Changes to a minibinder against the thioesterase YigI

The target is the bacterial medium/long-chain acyl-CoA thioesterase YigI.

Target sequence: MDVGIVLKGCGPGWCETTLALQPRHLQQDAVVHAGVLGTMADHTAGGAGMTLMGAQEYVLTVEYKINLLRPATGSALFCRAEVLKPGSAVTVCESMVYAGSDAGGKLVAKATVTLAVMKKTG

Starting binder: GVRVVYEGSDEADRRAAEELRAAARALERGEITQEEFLELFLEAWRYVRRSSSDSRLYVEIDN

Every structure and every verdict on binding here comes from prediction, not from measurement.

1. The first design carries L57M/I61R, both in the binder's second strand. Leu57 only grazes target Gly11 and Pro12, while Ile61 lies against target Leu7 and Lys8 and forms a backbone hydrogen bond with the latter. The pair is predicted to be tolerated, without gain, and the starting binder remains the incumbent. Met57 is as peripheral as the leucine. Arg61 gives up Leu7 but keeps the packing on Lys8 and the hydrogen bond, which requires no particular side chain.

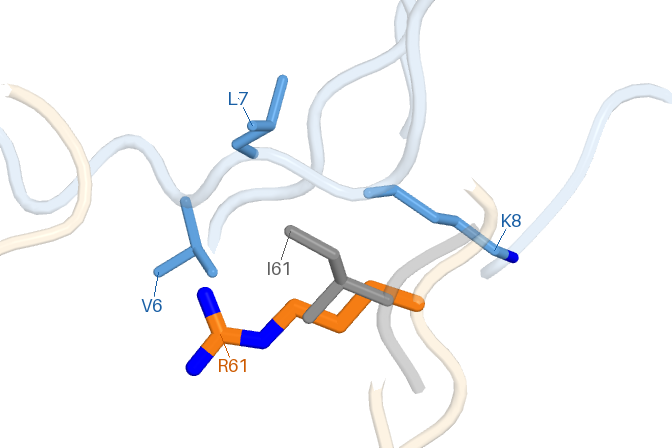
The I61R change near target Val6, Leu7 and Lys8, with the old side chain gray, the new one orange and target residues blue. Here and below, any dashes link polar atoms that lie close in one sampled model; a bond that most other predictions lack is treated as absent in the text.

2. E60R reverses the charge of a strand residue that just brushes target Lys8 and Gly9. The modelled interface improves, and this design becomes the incumbent. Arg60 rests on target Trp14 and forms a salt bridge with target Glu16. Arginine suits an aromatic ring beside a carboxylate, and these gains apparently outweigh the nearby positive charge of target Arg80.

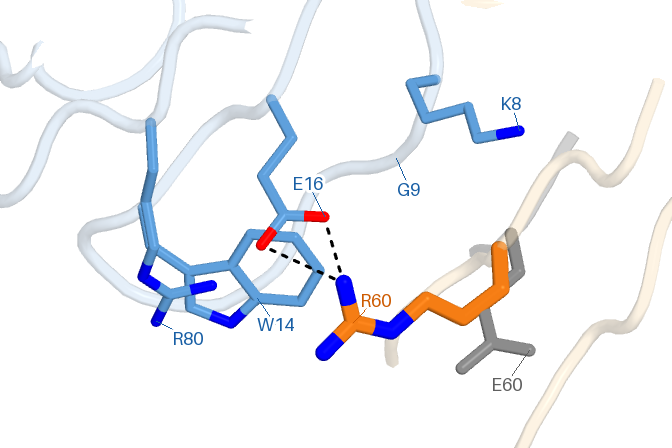
E60R with target Lys8, Gly9, Trp14, Glu16 and Arg80.

3. F37W/W45Y exchanges aromatic residues in the binder's second helix. Phe37 has no persistent target contact in the incumbent, whereas Trp45 touches target Pro12 and hydrogen-bonds to the backbone of target Thr51. The design is expected to be a much weaker binder and is dropped. No reliable bound arrangement emerges, so there are no new contacts to interpret, and neither change can be singled out.

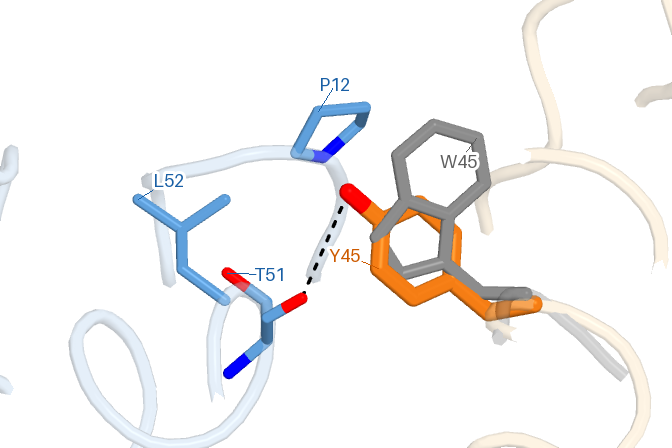
W45Y with target Pro12, Thr51 and Leu52.

4. L42F/R60Q alters a helix leucine that sits against target Met50 and Thr51, along with the arginine that engages target Trp14 and Glu16. The changes are predicted to be severely damaging and are not kept. The binder's placement becomes uncertain. Glutamine cannot form a salt bridge, and phenylalanine may crowd the target helix, but their shares of the loss are unknown.

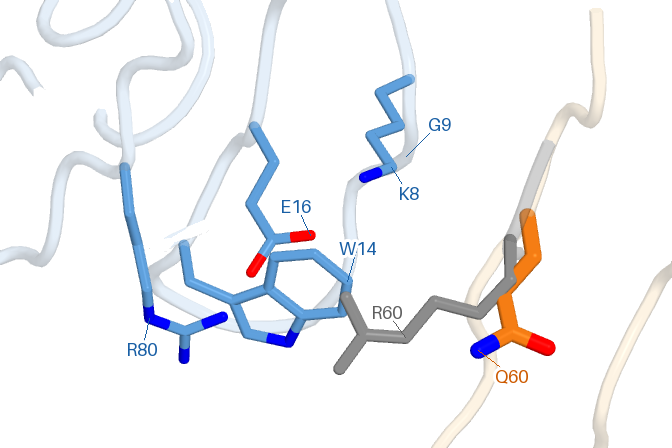
R60Q with target Lys8, Gly9, Trp14, Glu16 and Arg80.

5. L38N replaces a residue of the second helix that makes only glancing contact with target Cys10. The modelled interface deteriorates sharply, and the incumbent stands. The variant has no dependable docked position. A polar amide is probably costly in these largely nonpolar surroundings, even though the leucine makes so little direct contact.

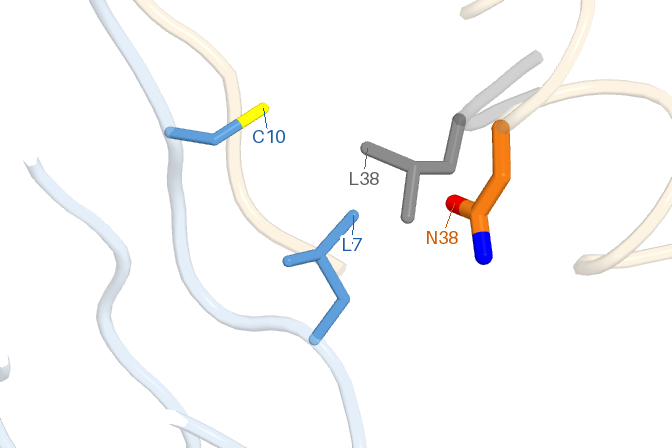
L38N, superimposed on the earlier design's pose, with target Leu7 and Cys10.

6. W45L/S55K changes the tryptophan that meets target Pro12 and the Thr51 backbone, and a loop serine with no lasting target contact. This combination is predicted to be advantageous and becomes the incumbent. Leu45 cannot make the indole's hydrogen bond but packs against both Pro12 and Thr51, and Lys55 also reaches Pro12. Elsewhere, binder Leu38 gains contact with target Leu7, while binder Gln34 loses its hydrogen bond to that residue. A better nonpolar fit around the proline is plausible, although either change could be responsible.

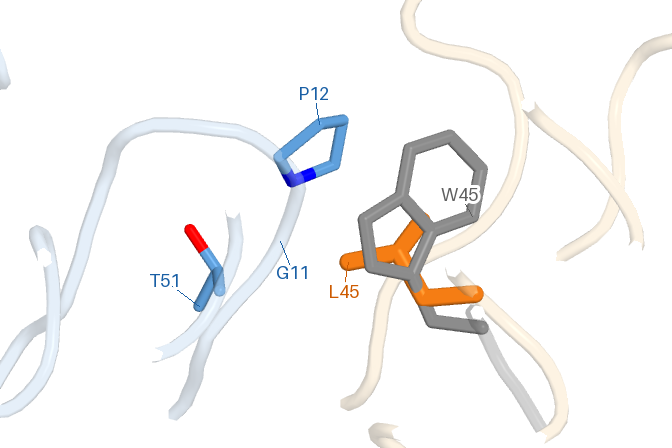
W45L with target Gly11, Pro12 and Thr51.

7. Y58S removes the ring from a strand residue that leans on target Trp14. The design is expected to be a weaker binder and is set aside. Ser58 still touches Trp14, but presumably covers much less of the indole than tyrosine does.

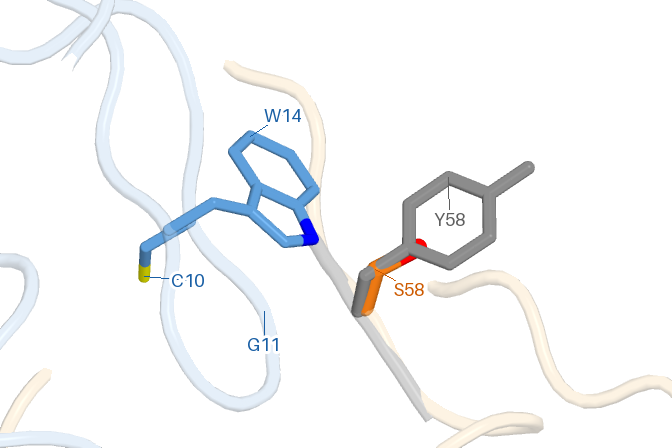
Y58S with target Cys10, Gly11 and Trp14.

8. R46V shortens a side chain of the second helix that lies over Gly54 and Ala55 in a target loop. The modelled interface deteriorates, so Arg46 stays. Val46 touches the same residues, and the contacts offer no clear explanation. Valine's lower preference for helices may contribute.

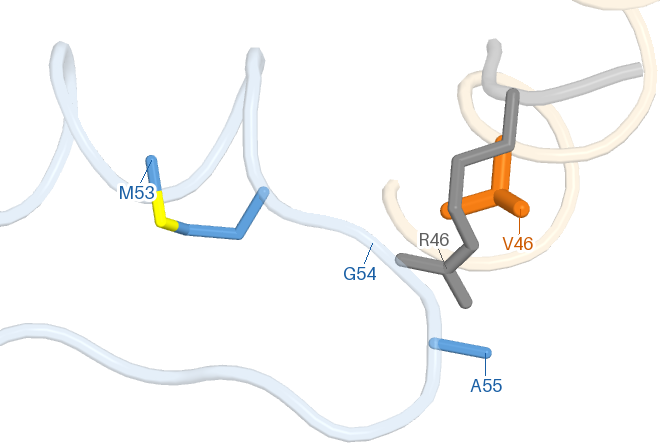
R46V with target Met53, Gly54 and Ala55.

9. R56H/L57P alters neighbours in the second strand: Arg56 has no stable target contact, and Leu57 skims target Gly11 and Pro12. Predicted to be highly damaging, the pair is discarded. His56 reaches Pro12 and Pro57 remains marginal, while binder Ile61 loses its packing on target Lys8. Proline lacks an amide hydrogen and restricts the backbone, so it may distort the strand, though its effect is not isolated.

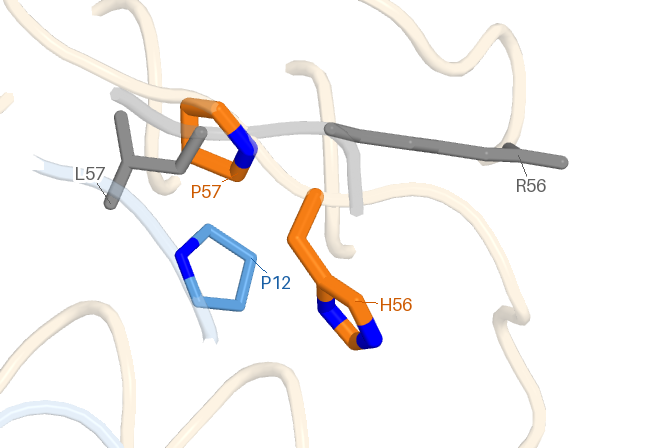
R56H/L57P with target Pro12.

10. L38N/Y58S replaces the leucine now touching target Leu7 and the tyrosine on target Trp14. A much weaker binder is expected, and the incumbent is unchanged. The prediction settles on no convincing complex. Each change was unfavourable alone, and together they strip nonpolar surface from both the helix and the strand.

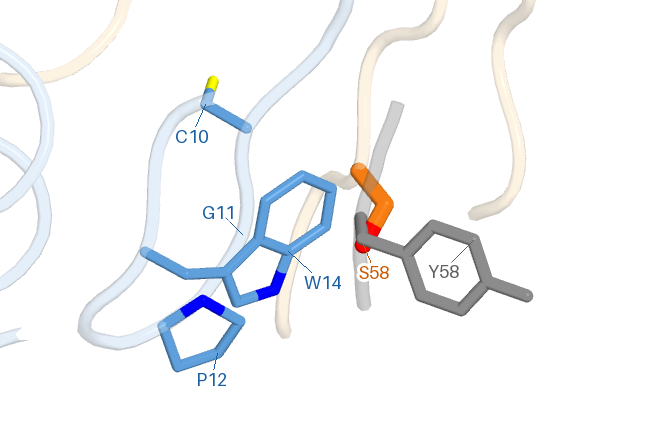
Y58S with target Cys10, Gly11, Pro12 and Trp14.

11. In L57P/V59I, the leucine at the fringe of target Gly11 and Pro12 changes together with a valine that packs on target Cys10 and pairs with its backbone. The modelled interface deteriorates greatly, and neither change is retained. Ile59 preserves both interactions and Pro57 stays peripheral, so these contacts do not explain the loss. Strain from the proline or crowding by the extra methyl group could be involved.

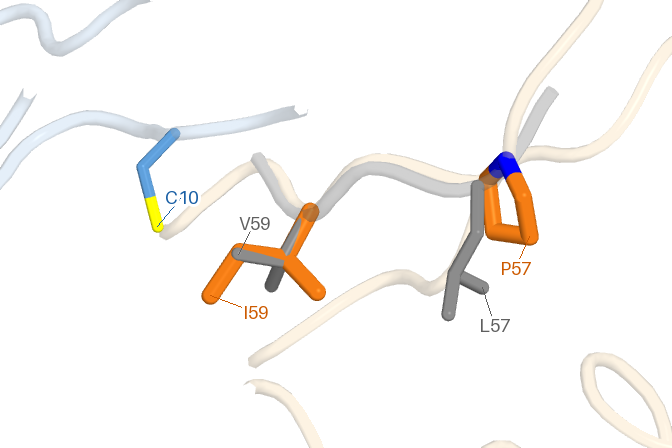
L57P/V59I with target Cys10.

12. Y58H puts a smaller, more polar ring in place of the tyrosine against target Trp14. The change is predicted to be damaging, and Tyr58 is kept. His58 still meets Trp14, but binder Val59 no longer packs on target Cys10. Taken with the serine result, this suggests that the position benefits from a broad aromatic surface.

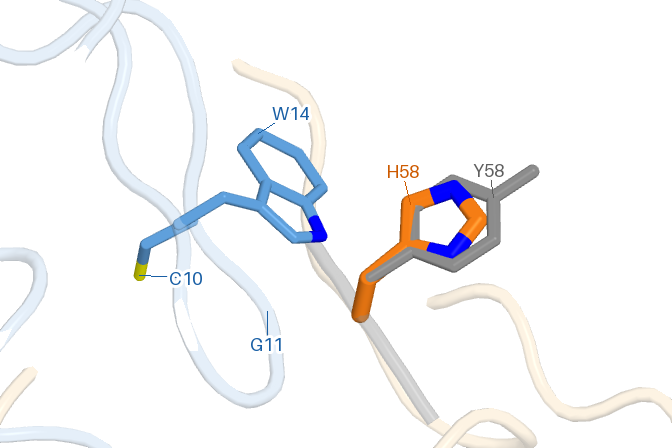
Y58H with target Cys10, Gly11 and Trp14.

13. I61V trims a methyl group from the residue that contacts target Leu7 and Lys8. The result is expected to be a weaker binder and is not adopted. Val61 keeps both packing partners and the backbone hydrogen bond to Lys8. Since the longer arginine was tolerated in the first design, albeit with another change, side-chain reach may matter here.

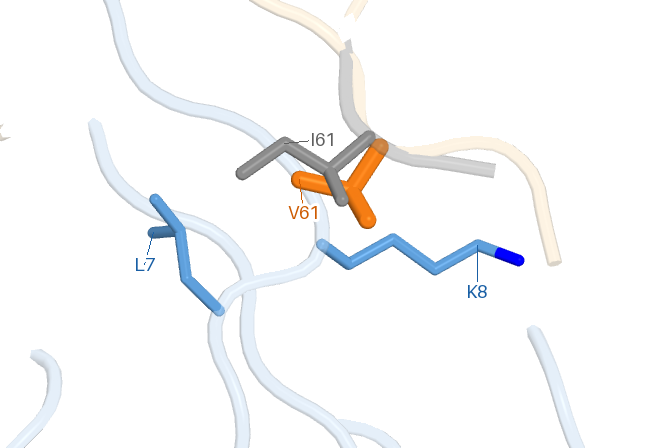
I61V with target Leu7 and Lys8.

14. R46E/V59T changes the arginine over target Gly54 and Ala55 and the valine paired with target Cys10. The modelled interface deteriorates markedly, leaving the incumbent in place. Glu46 touches only Gly54, and Thr59 keeps the backbone hydrogen bond but loses the packing on Cys10. Either the charge reversal or a hydroxyl at a nonpolar site could account for this.

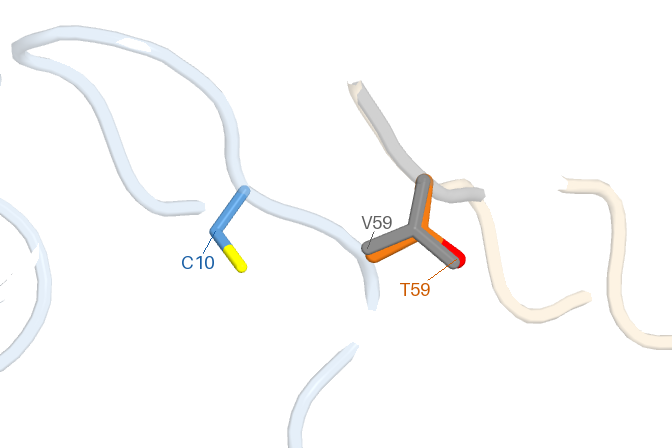
V59T with target Cys10.

15. L38F/F41Y modifies adjacent turns of the second helix, where Leu38 touches target Leu7 and Phe41 touches target Cys10. The design is expected to be a stronger binder and takes over as the incumbent. Phe38 trades Leu7 for Cys10 and for Gly47, Met50 and Thr51 of the target helix. Tyr41 stays on Cys10, and binder Gln34 regains its hydrogen bond to the Leu7 backbone. The larger ring at 38 probably fills space between the target's strand and helix, but the tyrosine may also contribute.

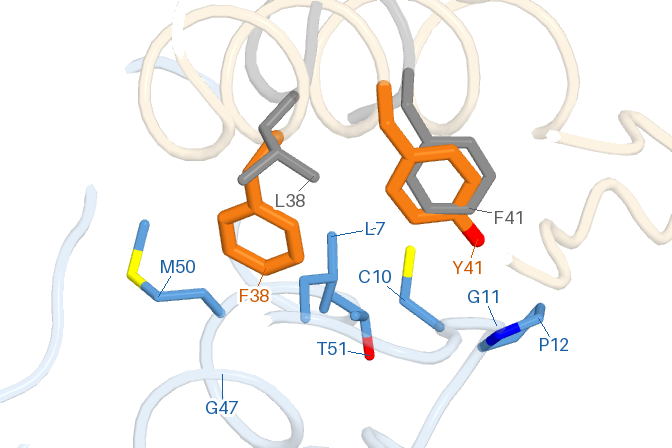
L38F/F41Y with target Leu7, Cys10, Gly11, Pro12, Gly47, Met50 and Thr51.

16. E11P/R15E changes residues of the binder's first helix, neither in sustained contact with the target. The modelled interface is essentially unchanged, and the incumbent is retained. The new residues also stay clear of the target, which probably explains why a proline and a charge reversal matter so little.

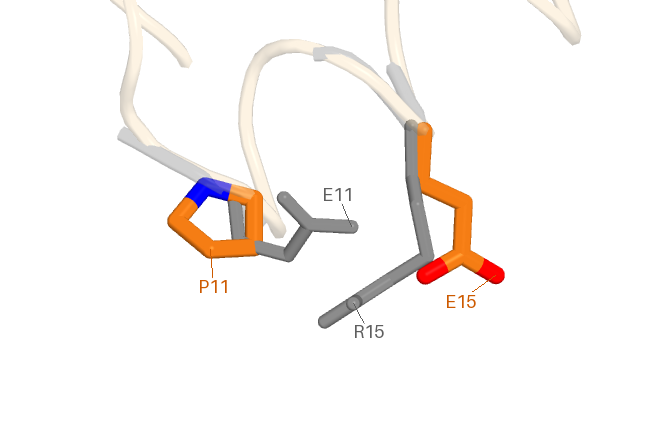
E11P/R15E, with no target residue near enough to draw.

17. V5I/L57P combines a change in the first strand, where Val5 has no regular target contact, with one at the leucine bordering target Gly11 and Pro12. The pair is predicted to be damaging and is not carried forward. Ile5 stays off the interface, Pro57 grazes only Pro12, and binder Leu45 loses contact with target Thr51. Every design containing Pro57 has fared worse, which implicates the proline, although it never appears alone.

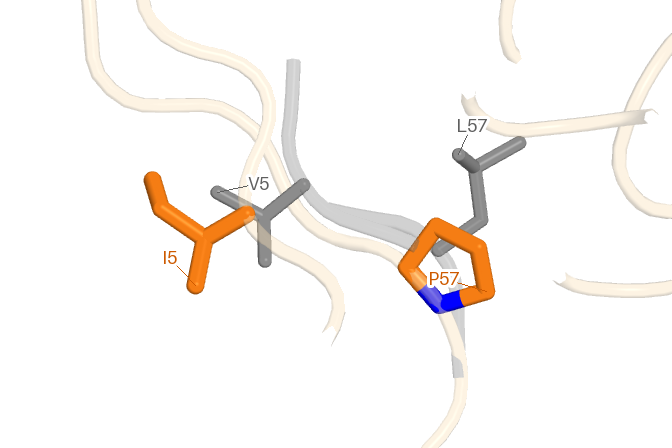
V5I/L57P, with no target residue near enough to draw.

18. F38N/V59I replaces the ring lodged against target Cys10, Gly47, Met50 and Thr51, and the valine paired with Cys10. The modelled interface deteriorates severely, and the design is rejected. Ile59 maintains the valine's contacts, but Asn38 has no steady partner, and binder Gln34 loses its hydrogen bond to target Leu7. Asparagine at 38 was already very costly alone, making it the likelier cause, although Ile59 is not cleared.

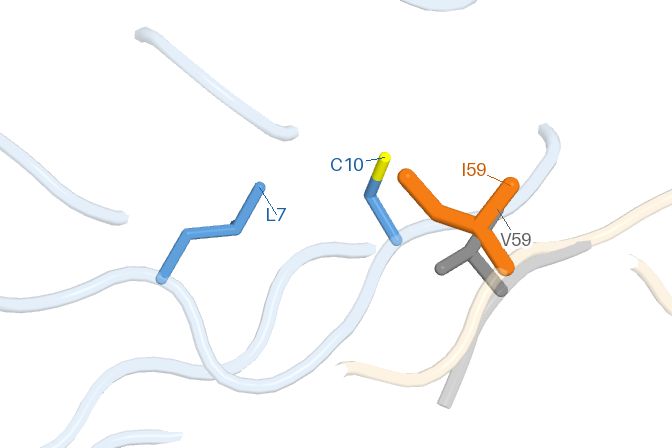
V59I with target Leu7 and Cys10.

The best design overall is design 15, which carries L38F/F41Y/W45L/S55K/E60R. Its interface is predicted with confidence, and it is expected to be a much stronger binder than the starting sequence.

Final binder: GVRVVYEGSDEADRRAAEELRAAARALERGEITQEEFFELYLEALRYVRRSSSDKRLYVRIDN

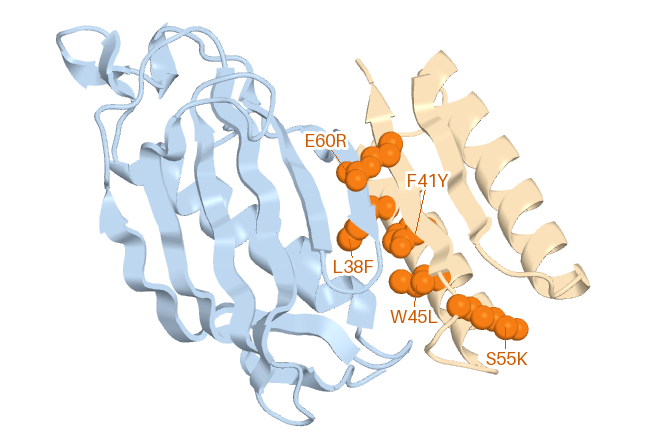
The final complex, with the target pale blue, the binder pale orange and side chains that differ from the start as orange spheres.

Against YigI, the predictions favor a binder that pairs a strand with the target's and lays a helix alongside. In the strand, binder Val59 and Ile61 make backbone hydrogen bonds to target Cys10 and Lys8 and add nonpolar packing. Position 58 prefers a large aromatic ring on target Trp14, and position 60 an arginine that reaches both Trp14 and Glu16.

In the helix, the favored arrangement has binder Phe38 between target Cys10 and the Gly47 to Thr51 stretch, with Tyr41 also on Cys10. Aliphatic Leu42 and Leu45 cover target Met50, Thr51 and Pro12, the long Arg46 lies over target Gly54 and Ala55, and Gln34 hydrogen-bonds to the target's Leu7 backbone.

The predictions argue against asparagine at binder position 38, smaller residues at 58 and valine at 46 or 61. On the less direct evidence of paired changes, they also disfavor proline at 57, replacing Val59 and removing the charge at 60.